# Designing a nanobody against a Dabb family protein

A lone aspartate on a helix supplies the only acidic side chain in this binding site, which continues through a loop into a β-strand. The target is a Dabb family protein from an unclassified Oceanispirochaeta, possibly a single domain of it, and the binder is a 121-residue nanobody.

Target sequence: MVRHIVLFSFNYPLDSNEVQELNSNFDKLPSLIPEVVKYAAGSNMSPENLEKGYQMCYVLDFKDAKDRDTYLVHPHHKAFVESAKPVLKDVLVFDFVPGEV

Starting nanobody: EVQLVESGGGLVQPGGSLRLSCAASGSVSRIRFMAWYRQAPGKGRELVAGIFSDGSLEYADSVKGRFTISRDNAKNTLYLQMNSLRPEDTAVYYCAFLILENDNNEYEKYWGQGTLVTVSS

The predicted pose of the binder on its target:
Amino acid sequence: MVRHIVLFSFNYPLDSNEVQELNSNFDKLPSLIPEVVKYAAGSNMSPENLEKGYQMCYVLDFKDAKDRDTYLVHPHHKAFVESAKPVLKDVLVFDFVPGEV
Amino acid sequence: EVQLVESGGGLVQPGGSLRLSCAASGSVSRIRFMAWYRQAPGKGRELVAGIFSDGSLEYADSVKGRFTISRDNAKNTLYLQMNSLRPEDTAVYYCAFLILENDNNEYEKYWGQGTLVTVSS
């Protein structure tokens, strides 16, 4: 299993129409792209002030790295990336296999 | 455990129609998305049509105007009406539900075993 973690920082407030639309579009990707096995998303609620400006987190699980790669080049993912570009200030991506150190 | 069973596949001539059904059984708490996917020989699985929990619909461009997705919430059943079928619609059709796992706000996708649709003269 490959776990794909995405953190977003936005050019707009979290409650803006722009961010709400981006989140709505991201939330459709697990449905539109068959390779996504599990999905969770949420805004930062950590009290430590260590989020470094990142405001929203998305976690996706894939069967393997091949399926993760298929997701990354999928037409629906590409369309999401294009729609997200003007809204996103910064993106951090971290992929790992659970249990491999 | 959620179990999905497709039915309604078969052999049909070009221009014909089929209606697929997908019945869900087991403990179904919250469904975010219900959809039909298809996989032709030697190809990847692709979305055909889907219904989100807010009632909004998604169709692949190749099936728009020919296929209609619908659901019966009382029976937890998803349908696909396929009209004006073409040879390129030949595939194994799978239903899938994206369901909230417990109260942890995580979604997991469940698949049926598939039903074969063959469009050939």

Numbering runs sequentially along each chain, without an antibody scheme. All structures are computed, and every change in binding reflects how a model rates the interface, not a measurement.

At the start, binder R32 forms a salt bridge with target D27. Binder F33, L47, F52 and E58 cover the helix at K28, S31 and L32, and framework Y37 and W111 rest on target P34. CDR3 meets the loop and the strand from V37 to Y39.

Each variant carries one substitution and is compared with the template, the best design up to that point.

## Variant 1

Problem: What follows from changing K to M at position 109, in the binder's CDR3?

Solution: Predicted affinity decreases sharply. K109 hydrogen-bonds to the backbone of target P30, I33 and V36, and its main chain pairs with V37. Methionine has no amino group to offer backbone carbonyls, which may be why the model finds no reliable binding arrangement.

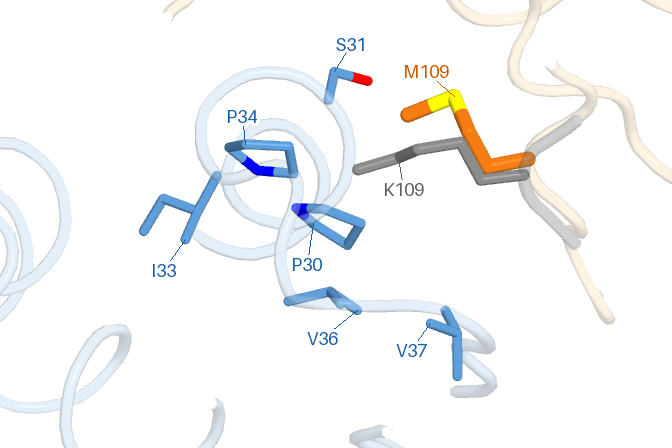
K to M at position 109 beside target P30, I33, V36 and V37, with the old side chain gray, the new one orange and target residues blue. Each close-up shows one of several predicted models, with close polar atoms joined by dashes; the text follows the consensus of the predictions, so the two can differ.

## Variant 2

Problem: How does E to H at position 106 of CDR3 affect binding?

Solution: The substitution is predicted to be neutral. E106 only grazes target K38, Y39 and A40, whereas histidine packs against K38. Binder Y107 also settles against Y39, and K109 reaches the P34 backbone. These additions bring no clear gain, and the starting design remains the template.

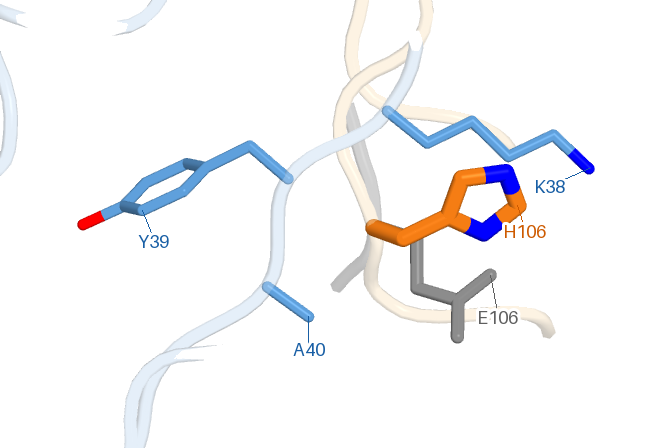
E to H at position 106, with target K38, Y39 and A40.

## Variant 3

Problem: What happens with K to R at binder position 109?

Solution: It is predicted to be highly damaging. The charge survives, but no trustworthy complex emerges. Arginine's broad, flat tip may fit the backbone carbonyls around target P30, I33 and V36 less well than lysine's compact one, a cost this template apparently cannot absorb.

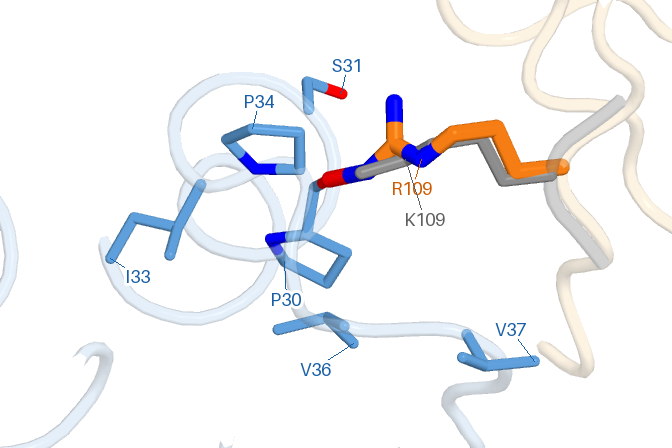
K to R at position 109, near target P30, I33, V36 and V37.

## Variant 4

Problem: What is the effect of F to W at position 33, in CDR1?

Solution: Predicted affinity holds steady. Tryptophan lies against target S31 as phenylalanine does and adds a hydrogen bond to its backbone. Either ring seems to cover this part of the helix adequately, and the template keeps F33.

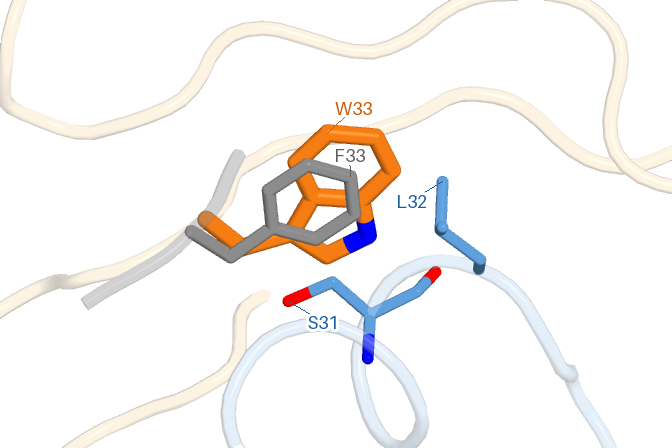
F to W at position 33, beside target S31 and L32.

## Variant 5

Problem: How does the binder fare with Y to I at position 107 of CDR3?

Solution: The change is predicted to be tolerated. Isoleucine keeps the main-chain hydrogen bond with target Y39, which needs no particular side chain, and packs against that residue. Binder L98 moves against P30 and S31, and E108 forms a salt bridge with K38, without net benefit. Y107 stays.

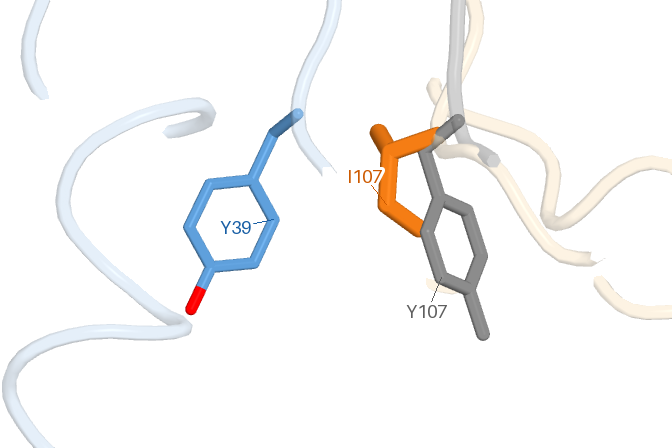
Y to I at position 107, next to target Y39.

## Variant 6

Problem: What does L to R at position 98, early in CDR3, do?

Solution: Predicted affinity increases, and this variant becomes the template. Leucine only brushes target P30 and S31. Arginine packs on P30, hydrogen-bonds to S31 and the D27 backbone, and forms a salt bridge with D27. Its length and charged tip seem well matched to this polar helix face.

Elsewhere, binder E108 pairs with K38 and K109 gains a bond to the P34 backbone, while K109 loses its pairing with V37 and W111 leaves P34.

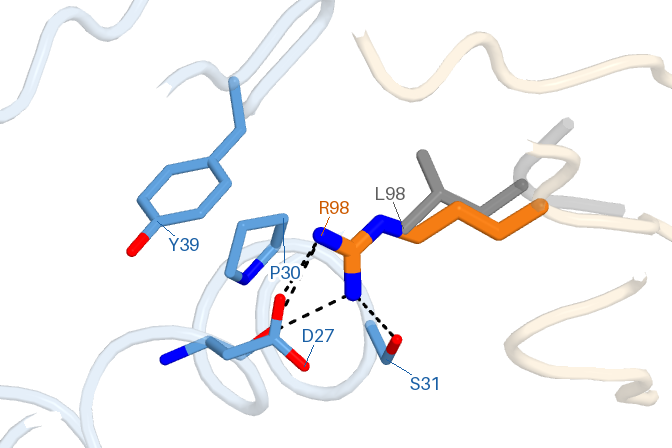
L to R at position 98, with target D27, P30, S31 and Y39.

## Variant 7

Problem: With R98 in the template, what comes of K to R at position 109?

Solution: This time it is predicted to be harmless. Arginine keeps the backbone hydrogen bonds to target P30 and P34 but gives up those to I33 and V36. Binder R98 plausibly secures the complex enough to forgive a poorer fit. With nothing gained, K109 stays.

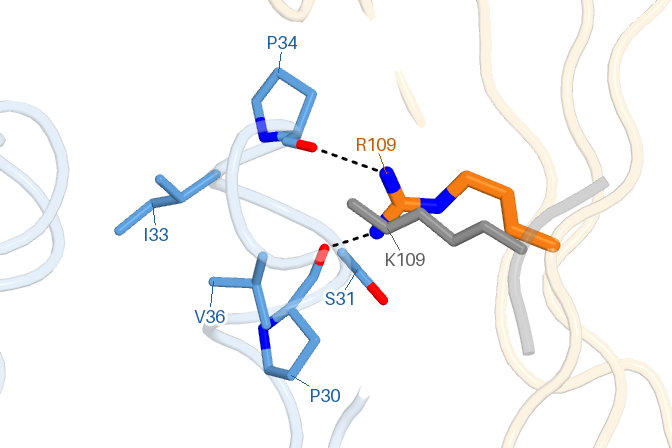
K to R at position 109, among target P30, I33, P34 and V36.

## Variant 8

Problem: How does K to F at binder position 109 compare?

Solution: Phenylalanine is predicted to be deleterious. It packs on target P30 but loses the hydrogen bonds to the backbone of P30, I33, P34 and V36. Together with the methionine result, this suggests that the position needs a hydrogen-bond donor, probably a positively charged one.

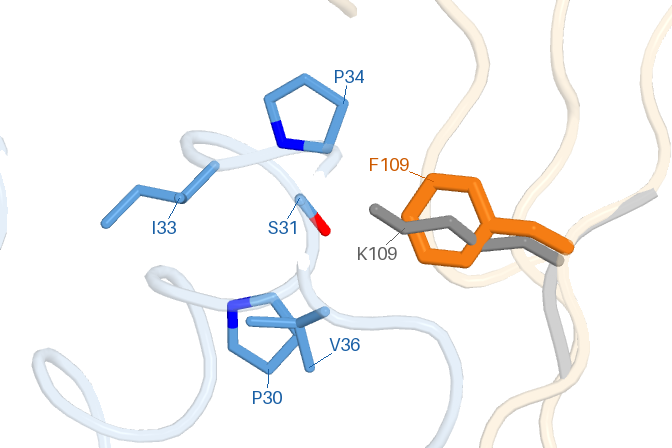
K to F at position 109, with target P30, I33, P34 and V36.

## Variant 9

Problem: What does Y to I at position 107 do in the template containing R98?

Solution: Here predicted affinity decreases. Isoleucine packs on target Y39, but the main-chain hydrogen bond to it disappears. Binder R98 also loses its salt bridge with D27, and E106 leaves A40. The same substitution preserves the main-chain bond in variant 5, so the harm may come from a shift in the loop.

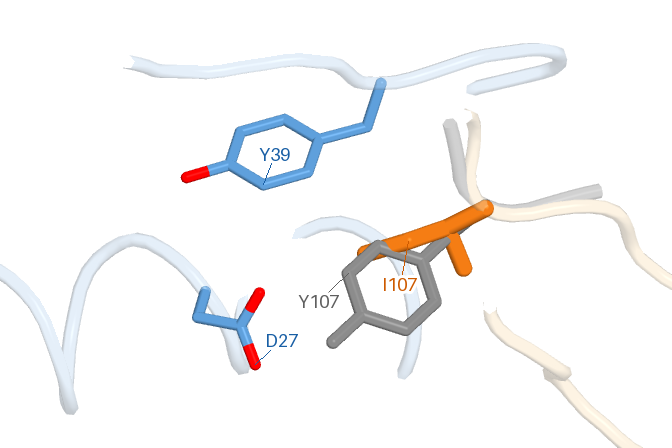
Y to I at position 107, near target D27 and Y39.

## Variant 10

Problem: What results from Y to D at binder position 107?

Solution: Aspartate is predicted to be advantageous and enters the template. It keeps the main-chain bond with target Y39 and packs against that residue, while binder W111 returns to P34. It also places a negative charge near target D27, which would normally be unfavorable, so the contacts explain the gain only in part.

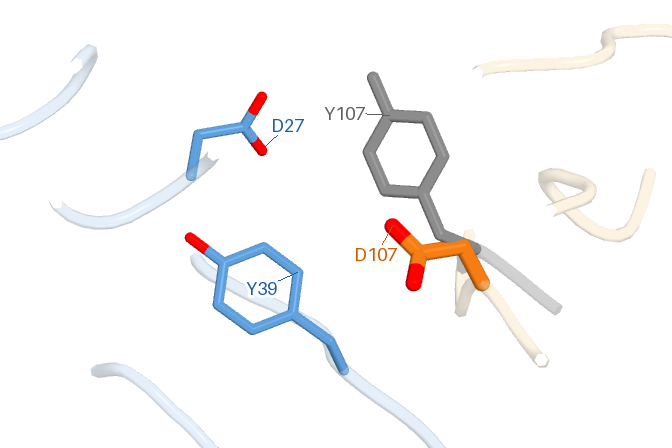
Y to D at position 107, near target D27 and Y39.

## Variant 11

Problem: How does binding respond to E to Y at position 106 of CDR3?

Solution: Predicted affinity increases, so Y106 is carried forward. Glutamate packs on target A40, while tyrosine covers both A40 and Y39. A large ring probably suits this fairly nonpolar stretch of strand. Histidine, tried in an earlier template, lies against K38 instead and brings no gain.

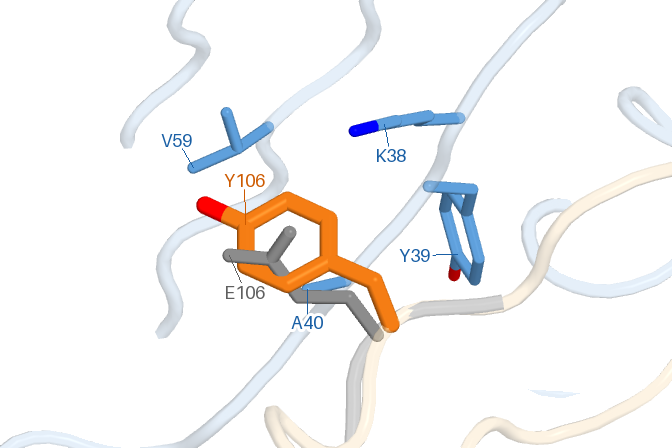
E to Y at position 106, with target K38, Y39, A40 and V59.

## Variant 12

Problem: What is the consequence of D to T at binder position 107?

Solution: Threonine is predicted to be neutral, and D107 stays. The main-chain bond to target Y39 persists, though the packing against it goes. Binder R98 regains a salt bridge with D27, and K109 packs on P34. In exchange, E108 loses its salt bridge with K38, and K109 its bonds to I33 and P34. A negative charge at 107 therefore seems dispensable.

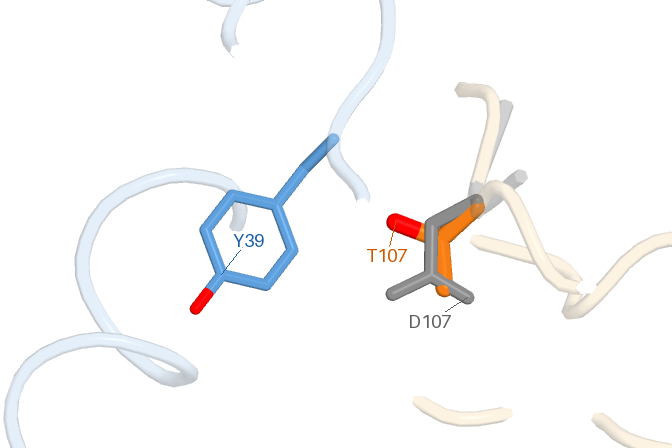
D to T at position 107, next to target Y39.

## Variant 13

Problem: What happens on reverting R to L at binder position 98?

Solution: The reversion is predicted to be very harmful. Arginine's hydrogen bonds to target D27 and S31 vanish, and leucine hardly reaches P30 and S31. Framework R45 and L47 also leave P34 and L32, although binder F52 picks up L32. R98 appears to help seat the wider interface, and it stays.

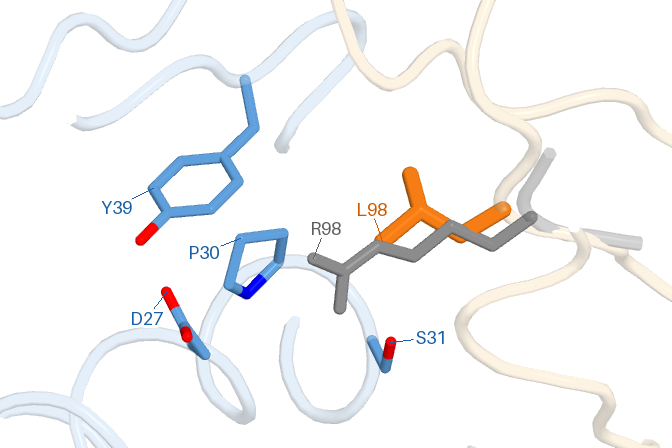
R to L at position 98, with target D27, P30, S31 and Y39.

## Variant 14

Problem: What is the effect of F to A at position 52, in CDR2?

Solution: Predicted affinity decreases. The phenylalanine ring lies across target K28 and S31, whereas alanine makes no lasting contact. Binder Y106 also slips off Y39. Bulk seems necessary to reach the helix from here, so the template keeps F52.

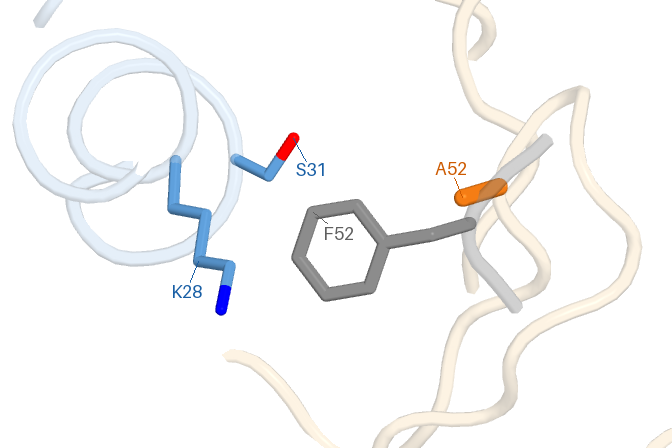
F to A at position 52, facing target K28 and S31.

## Variant 15

Problem: What follows from L to R at position 100 of CDR3?

Solution: It is predicted to be beneficial, and the template takes on R100. Leucine has no persistent target contact, and arginine only skims target D27. Binder R98 recovers its salt bridge with D27, but Y106 leaves Y39, E108 loses its salt bridge with K38, and D107 sits close to D27. The contacts give no clear explanation, though the added positive charge may ease repulsion between those aspartates.

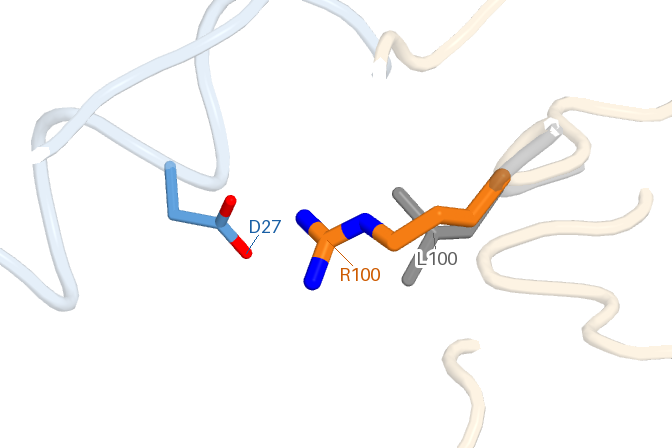
L to R at position 100, near target D27.

## Variant 16

Problem: With R100 present, what does R to L at position 98 do?

Solution: The substitution is predicted to be damaging, though less so than in variant 13. Leucine packs on target P30 but loses the salt bridge with D27 and the hydrogen bonds to D27 and S31. Binder R45 leaves P34, F52 gains L32, and D107 moves away from D27. R100 may cushion the loss, but it does not replace R98, which is retained.

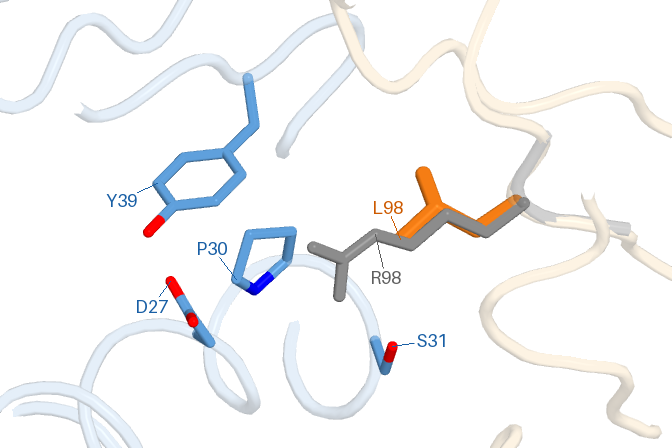
R to L at position 98, beside target D27, P30, S31 and Y39.

## Variant 17

Problem: How does the binder fare with E to D at position 108 of CDR3?

Solution: Predicted affinity is essentially unchanged. Both acids pack against target K38, and aspartate adds a salt bridge with it. Meanwhile binder K109 loses its main-chain pairing with V37, perhaps offsetting that gain. E108 stays.

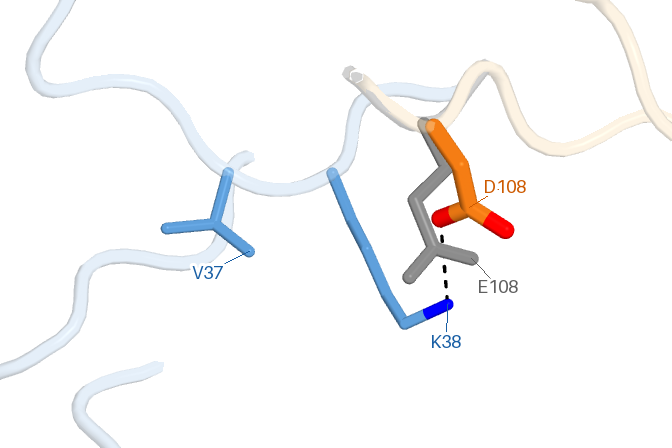
E to D at position 108, with target V37 and K38.

## The final design

The best design is variant 15, with a confidently modelled interface and predicted affinity far above that of the start. It carries L to R at position 98, L to R at position 100, E to Y at position 106 and Y to D at position 107.

Final nanobody: EVQLVESGGGLVQPGGSLRLSCAASGSVSRIRFMAWYRQAPGKGRELVAGIFSDGSLEYADSVKGRFTISRDNAKNTLYLQMNSLRPEDTAVYYCAFRIRENDNNYDEKYWGQGTLVTVSS

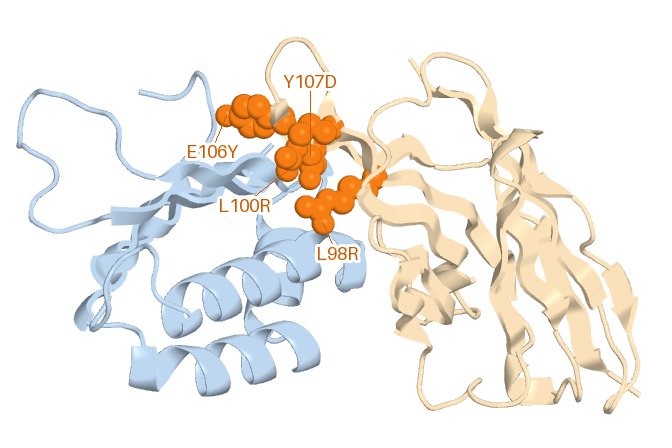
The whole final complex, with the target pale blue, the binder pale orange and side chains that differ from the start as orange spheres.

## What this target wants

The predictions favor two positively charged anchors on the binder. Arginine at 98 engages target D27, P30 and S31, while lysine at 109 bonds to the backbone of P30, I33, P34 and V36. Another arginine, at 100 near D27, is predicted to help despite little direct contact.

Along the target strand, the favored residues are tyrosine at binder position 106, over A40, and a small polar residue at 107, either aspartate or threonine, that preserves the main-chain bond to Y39. Either acid serves at 108, beside K38. On the helix, the predictions favor keeping the ring of binder F52 and accept phenylalanine or tryptophan at 33.

The choices to avoid are leucine at 98, alanine at 52 and nonpolar side chains at 109. Arginine at 109 and isoleucine at 107 are risky, since each is predicted to be tolerated in one template and harmful in another.